Researcher: The site on this Cupin 2 conserved barrel domain-containing protein, from Paulinella, mixes greasy side chains with polar and charged ones across strands and loops. How can a nanobody cover the former without stranding the latter?

The target is: MRLTEKWGFSIGKRWGESNEYKYLATDNLLNYPCPQPGHKDNEVLLEKTHFRLERIHLNSNTTPYGQWNSHKESLWLLIIQGNLVVQLHGENDLRSLTSGDNLVITACHHYRVVQTDLDPGTICLGLFWSD

The starting nanobody is: DVQLVESGGGLVQAGGSLGLSCAASGTIISDAVVGWYRQAPGKQREMVATSTEGGATAYADSAKGRFTISRDNAKNTVYLQMNSLKPEDTAVYYCNYVQPVSEEISELYWGQGTQVTVSS

Here is the predicted structure of the unmutated complex.
């Protein structure tokens, strides 16, 4: 089992050097351009000492055969738009998620992204936290 | 080069069944997550079914209980058995293979598609 923090719901690019809150102006997370096929685009929306909130936009960016992702933070994942198929290590069935669905991936649990929507893509919110 | 060739489409009456197949070359599907997508006129291409290398499957809500994805690794072929077909299942059906190239980029491979038409 190959582990990497960068293939699944990896840490996104940080907004600004000072961790400024994006909500200073009204924003619509559905109005961002879809990544190219096979790509992802993550953005940190809010960050504090024990948690961060990311916008995650996927266009068929998936976890390779034989690899699993994990991270020290727990993750609460909410699907805003589209469909997402994930596999949690130790489960025989896949988790198929659509708009409004959410799940928690606890700290250090292994998972992989199996499938996403094509353009306009799958858009998620990810809340990462540490105890 | 990876090539995917779909076959098995056609015209069928509502309530009927069709079996689609997708023969792969240039890759080995036993190590791959493979899937079926469809695109109806005027709509975006959407996921129908997916199968992991370990045999786990997932289905779109519209396909659950009616469609079954399976694979024959010896023939390097993936199948979609479609039962209880409805007119809204009319679409071009594509098989798909995604090859991650780096942590930020995956390469997508598609077949040319096979037309399924379900008449009422």
């Amino acid at each position: 089992m190959r582990l990497t923090e960068k293939w699944g719901f990896s840490i996104g690019k940080r907004w600004g050097e000072s961790n400024e809150y994006k909500y200073l102006a009204t924003d619509n997370l559905l109005n961002y351009p879809c990544p190219q096929p096979g790509h992802k685009d993550n953005e940190v929306l809010l960050e504090k000492t024990h948690f961060r909130l990311e916008r995650i936009h996927l266009n068929s960016n998936t976890t390779p055969y034989g690899q699993w992702n994990s991270h020290k933070e727990s993750l609460w994942l909410l699907i805003i738009q589209g469909n997402l198929v994930v596999q949690l290590h130790g489960e025989n069935d896949l988790r198929s998620l659509t708009s409004g669905d959410n799940l928690v991936i606890t700290a250090c649990h292994h998972y992989r992204v199996v499938q996403t929507d094509l353009d306009p893509g799958t858009i998620c919110l990810g809340l990462f936290w540490s105890d | 080069d990876v090539q995917l060739v779909e076959s098995g489409g056609g015209l069928v009456q509502a309530g009927g069944s069709l079996g689609l197949s997708c023969a792969a070359s240039g890759t080995i599907i036993s190590d791959a997550v493979v899937g079926w997508y469809r695109q109806a006129p005027g709509k975006q291409r959407e996921m129908v079914a997916t199968s992991t290398e370990g045999g786990a499957t997932a289905y779109a809500d519209s396909a659950k209980g009616r469609f079954t994805i399976s694979r024959d690794n010896a023939k390097n072929t993936v199948y979609l058995q479609m039962n209880s077909l409805k007119p809204e299942d009319t679409a071009v059906y594509y098989c798909n293979y995604v090859q991650p190239v780096s942590e930020e980029i995956s390469e997508l491979y598609w077949g040319q598609g096979t037309q399924v038409t379900v008449s009422s």

Modeller: All structures and outcomes here come from calculation, not experiment. Numbering runs sequentially along each chain, not by an antibody scheme. Mutations are always in the nanobody, and each round is compared with the incumbent, the best design so far.

Researcher: What does Val33Ile+Ser102Gly+Ser106Glu do?

Modeller: It is predicted to be strongly deleterious, with no reliable binding pose. Val33 in CDR1 originally touches target Val114, while Ser102 in CDR3 has no steady partner. Nearby Ser106 hydrogen-bonds to the backbone of target Gly38 and Thr62, where glutamate may be too large.

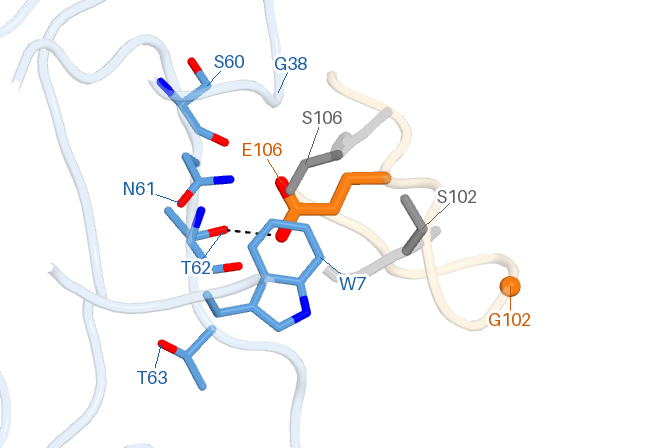
Ser106Glu and Ser102Gly near target Gly38 and Thr62, with old side chains gray, new ones orange and target residues blue. The close-ups each come from a single predicted structure, whose polar contacts are dashed; some don't hold up in repeat predictions, and the text doesn't count them.

Researcher: And Glu103Val+Leu108Glu, both in CDR3?

Modeller: The prediction is again strongly deleterious, and the pose is uncertain. Glu103 only grazes the target, but Leu108 rests against target Pro37 and Ser60. Burying a charge there could be costly.

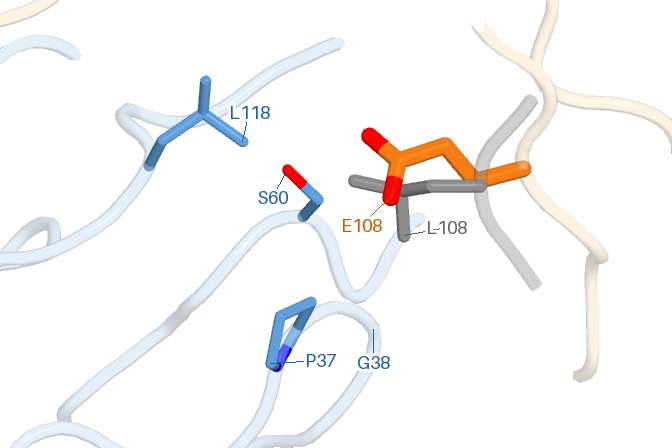
Leu108Glu, overlaid on the earlier pose, near target Pro37, Ser60 and Leu118.

Researcher: How about Val98Gln+Ile105Thr?

Modeller: This is predicted to be deleterious, though less severely. In CDR3, Val98 meets target Thr62 and Ile105 meets target His39. Both replacements are more polar and may weaken that packing, but no dependable pose shows how.

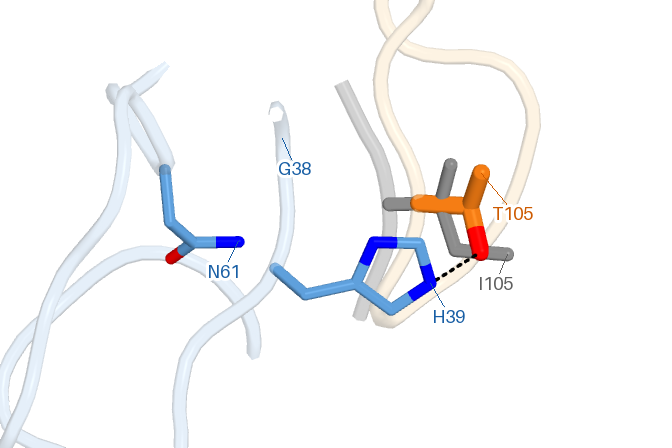
Ile105Thr near target Gly38, His39 and Asn61.

Researcher: What of Thr52Glu+Glu53Tyr in CDR2?

Modeller: A strongly deleterious effect is predicted, with no settled pose. Tyrosine cannot keep Glu53's salt bridge to target Arg112. The acid moves to position 52, whose neighbours, target Leu94 and Val114, are hydrophobic. Either change could hurt.

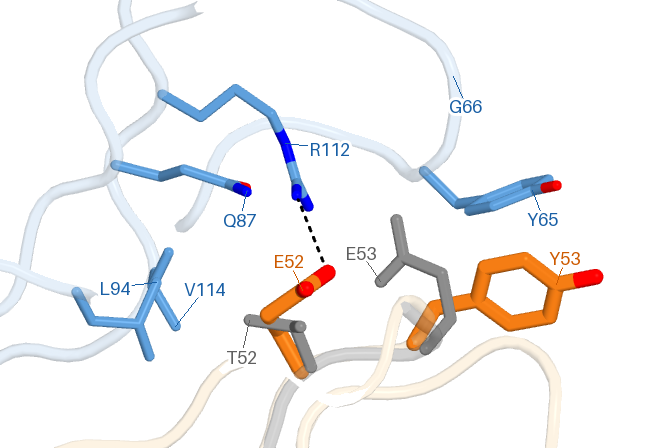
Thr52Glu and Glu53Tyr near target Tyr65, Leu94, Arg112 and Val114.

Researcher: How does Asp31Asn+Ser106Arg fare?

Modeller: It is predicted to be strongly deleterious and cannot be placed reliably. Asp31 in CDR1 leans on target Tyr65, and asparagine is similar in shape. Position 106 has now accompanied losses with either charge, hinting that bulk disturbs the serine's backbone bonds.

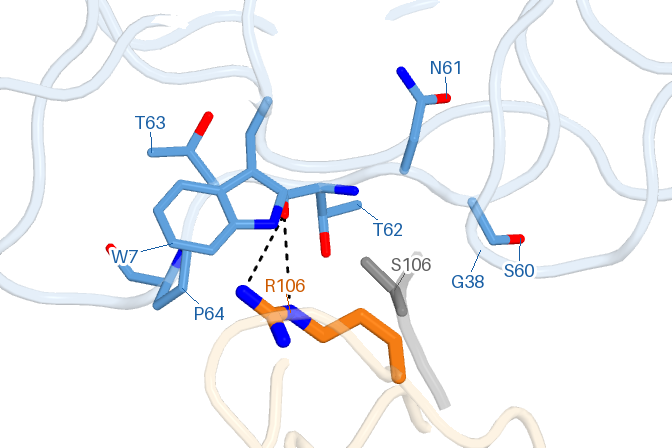
Ser106Arg near target Gly38, Asn61 and Thr62.

Researcher: And Ala56Ser+Glu103Asp+Leu108His?

Modeller: Strongly deleterious is the prediction, without a trustworthy pose. Besides shortening Glu103, this adds polarity at two nonpolar contacts: Ala56 in CDR2 with target Leu94, and Leu108 with target Pro37.

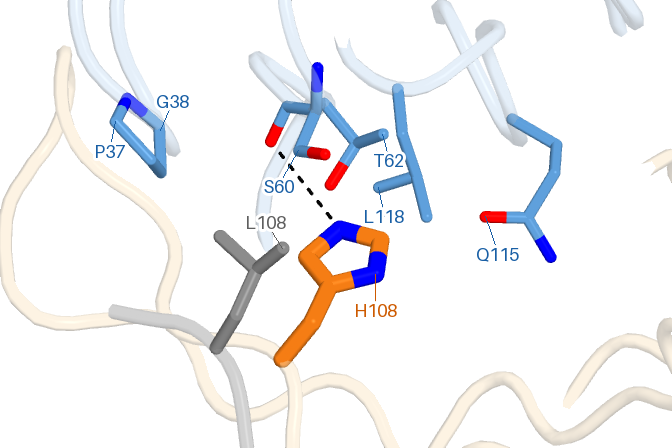
Leu108His near target Pro37, Ser60 and Leu118.

Researcher: What about Asp31Gln+Ile105His?

Modeller: This pair is predicted to be beneficial and becomes the incumbent. Gln31 still lies against target Tyr65, and His105 against target His39. A neutral amide or a ring may suit those aromatic partners, but the unchanged contacts do not explain the gain.

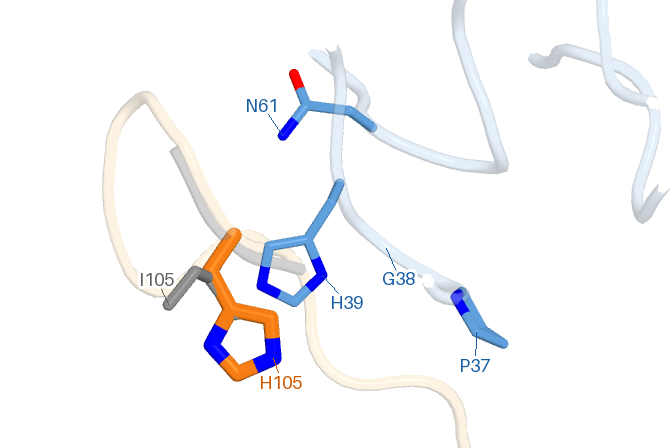
Ile105His near target Gly38, His39 and Asn61.

Researcher: What comes of Ser30Asp+Val33Tyr+Leu108Trp?

Modeller: The set is predicted to be strongly deleterious, leaving no credible pose. In the incumbent, Ser30 and Val33 only brush target Tyr65 and Val114, respectively, while Leu108 still meets target Pro37. A new charge and two large rings arrive together, so the cause is unclear.

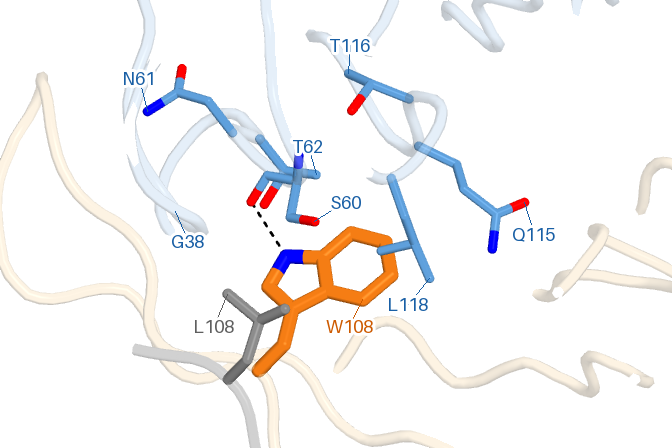
Leu108Trp near target Ser60, Thr62 and Leu118.

Researcher: And Pro100Arg+Leu108Trp?

Modeller: That too is predicted to be strongly deleterious, with the pose unresolved. Pro100 sits against target Thr63 and Pro64. Proline restricts the backbone, so replacing it may loosen CDR3, whatever the tryptophan contributes.

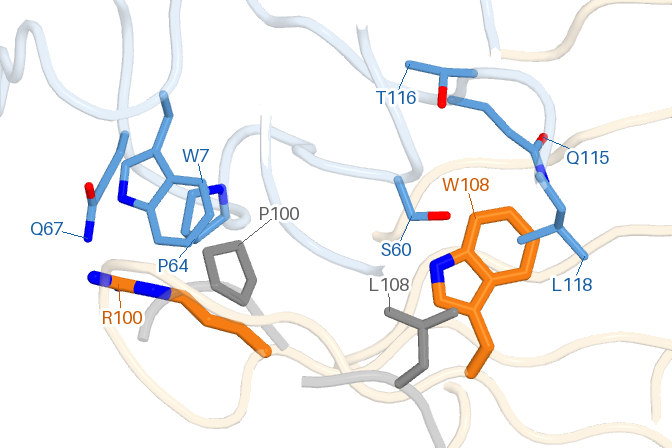
Pro100Arg and Leu108Trp near target Ser60, Pro64 and Leu118.

Researcher: How does Gln31Asp+Glu103Asp+Leu108His compare?

Modeller: It comes out as strongly deleterious in the prediction, with no firm placement. It restores the acid beside target Tyr65 and repeats two mutations from an earlier loss. Glu103 now bonds to target Asn61 through its backbone, which aspartate could in principle also do.

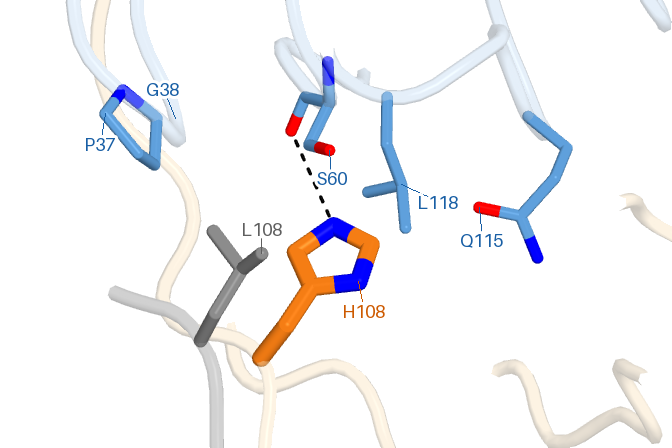
Leu108His near target Pro37, Ser60 and Leu118.

Researcher: What about Thr52Asn+Glu104Gln+Leu108Thr?

Modeller: The predicted effect is strongly deleterious, and the pose is doubtful. Glu104's bond to target Asn61 uses its backbone, so it need not require an acid. Lost nonpolar surface, at 52 against target Leu94 and Val114 or at 108, seems a likelier cause.

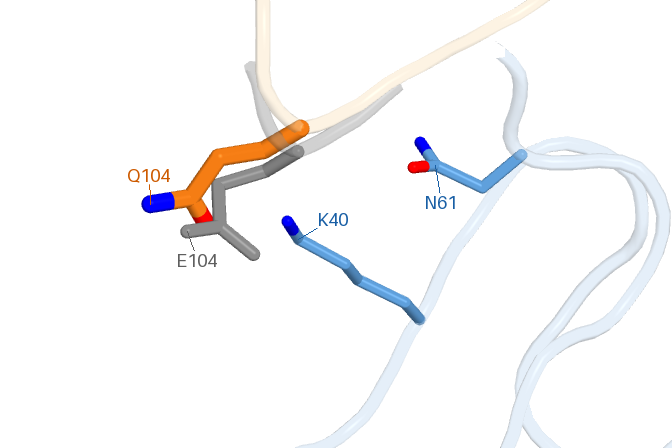
Glu104Gln near target Lys40 and Asn61.

Researcher: And Val98Ile+Pro100Arg?

Modeller: These are predicted to be strongly deleterious, with no convincing pose. Val98 only skims target Ser60 and Thr62, and isoleucine is a modest enlargement. Losing the proline against target Thr63 and Pro64 is the more drastic change.

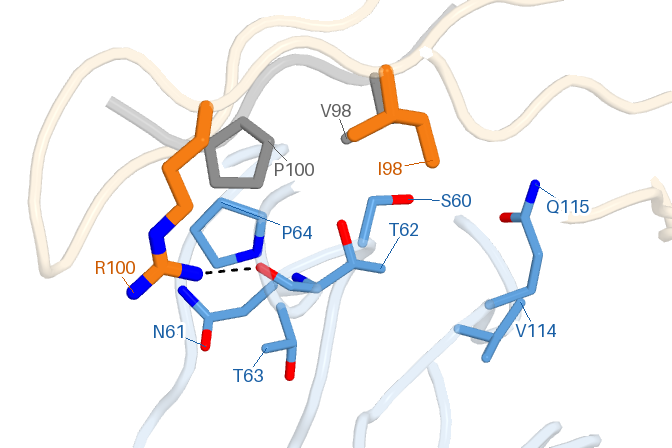
Val98Ile and Pro100Arg near target Thr62, Thr63 and Pro64.

Researcher: What does Ala56Leu+Pro100Leu+Ser106Asp give?

Modeller: A strongly deleterious prediction, again without a reliable pose. It enlarges the residue beside target Leu94, but also removes both the proline and the serine that bonds to the target's backbone. Those removals could mask any effect at 56.

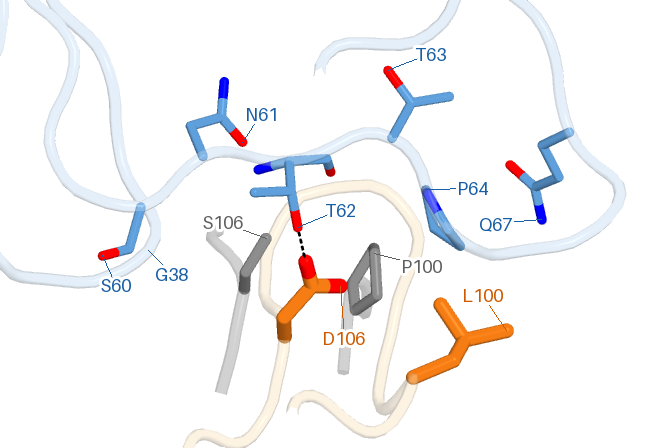
Pro100Leu and Ser106Asp near target Gly38, Thr62 and Pro64.

Researcher: How about Val33Tyr+Thr52Val+Leu108Trp?

Modeller: This combination is predicted to be beneficial and takes over as incumbent. Where valine hardly reached, Tyr33 spans target Thr62, Thr63, Tyr65, Arg112 and Val114, and hydrogen-bonds to the Thr63 backbone. Val52 keeps target Leu94 and Val114, without threonine's hydroxyl. Trp108 gives up target Pro37, lies against Ser60, Thr62 and Leu118, and bonds to the Ser60 backbone.

The pose shifts. Glu53 gains a hydrogen bond to target Tyr65, while Glu103 and Glu104 lose theirs to target Asn61. The same two rings lost alongside Ser30Asp, so either that acid was harmful or they need Val52.

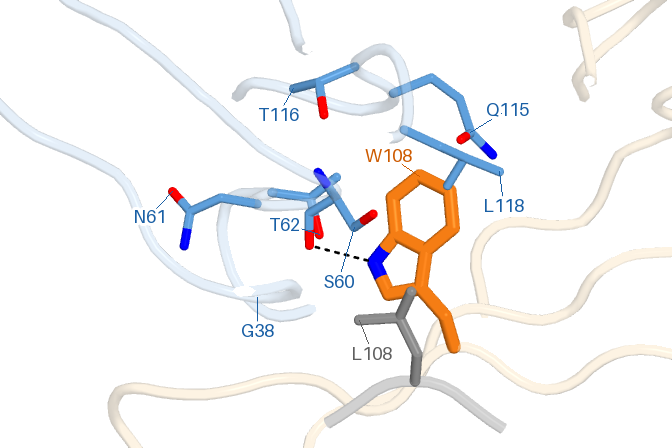
Leu108Trp near target Ser60, Thr62 and Leu118.

Researcher: And Tyr33Ala+Ser106Lys?

Modeller: The pair is predicted to be strongly deleterious, and the pose becomes uncertain. Alanine cannot replace the tyrosine's broad contact or hydrogen bond. Ser106 now only brushes target Thr62 and Pro64, which points toward the missing ring, though lysine may also hurt.

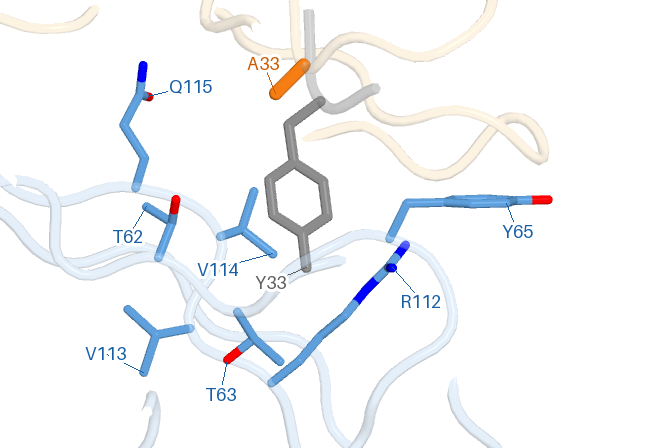
Tyr33Ala near target Thr63, Tyr65, Arg112 and Val114.

Researcher: What of Ala32Pro+Ala56Arg+Glu103Asp?

Modeller: Strongly deleterious, the prediction says, with no dependable placement. Proline could distort CDR1 where Ala32 grazes target Tyr65. Ala56 touches target Asp93 and Leu94, but that acid does not make arginine an evident gain. Glu103, whose backbone now bonds to target Gln67, also changes.

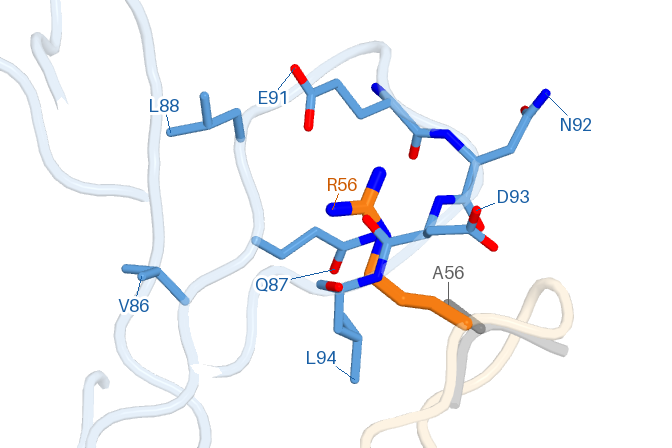
Ala56Arg, overlaid on the earlier pose, near target Glu91, Asp93 and Leu94.

Researcher: How does Ala56Leu+Val98Ile fare?

Modeller: It is predicted to be beneficial, making it the new incumbent. Leu56 keeps target Asp93 and Leu94 and extends to Asn92, while Ile98 only lightly touches target Thr62, Val114 and Gln115. Fuller packing at 56 is a plausible, unisolated cause. Both mutations appeared in earlier losses, on an older incumbent and with Pro100 replaced.

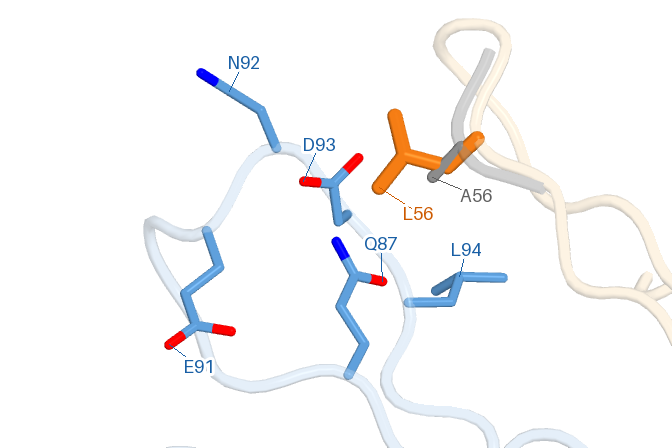
Ala56Leu near target Asn92, Asp93 and Leu94.

Researcher: And Ala32Ser+Tyr33Val+Leu56Ala?

Modeller: This is predicted to be strongly deleterious, without a credible pose. Ala32 has little contact to lose, but the reversions remove the ring against target Tyr65 and Arg112 and the leucine reaching target Asn92. Lost packing probably explains it.

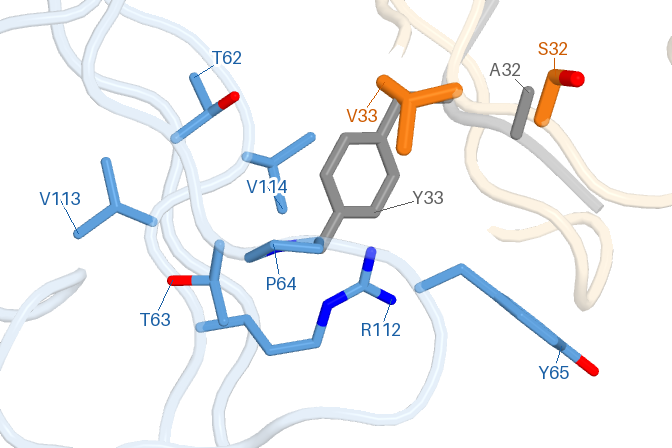
Ala32Ser and Tyr33Val near target Thr63, Tyr65 and Val114.

Researcher: Which design is best overall?

Modeller: The one carrying Asp31Gln+Val33Tyr+Thr52Val+Ala56Leu+Val98Ile+Ile105His+Leu108Trp. It is predicted to be far better than the start, with a confidently modelled interface.

Its sequence is: DVQLVESGGGLVQAGGSLGLSCAASGTIISQAYVGWYRQAPGKQREMVATSVEGGLTAYADSAKGRFTISRDNAKNTVYLQMNSLKPEDTAVYYCNYIQPVSEEHSEWYWGQGTQVTVSS

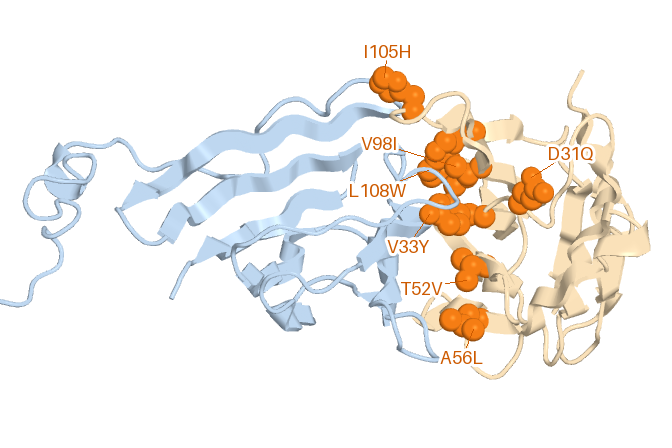
The final complex, with the target pale blue, the nanobody pale orange and side chains that differ from the start as orange spheres.

Researcher: So what does this target want from a binder?

Modeller: The predictions favor aromatic side chains that both pack and hydrogen-bond to the target's backbone: Tyr33 at target Thr63, and Trp108 at target Ser60. They favor nonpolar Val52, Leu56 and Ala58 around target Leu94, with Glu53 pairing with target Arg112 and Gln31 against target Tyr65. The framework contributes too, with Tyr37 bonding to target Gln115 and Thr116, and Trp110 covering target Leu118.

They disfavor replacing Pro100, charging position 106, shrinking Tyr33, or putting small polar or charged residues at 52 and 108. Since these mutations all came in groups, each preference is an inference, and a residue from a losing combination may still suit different neighbours.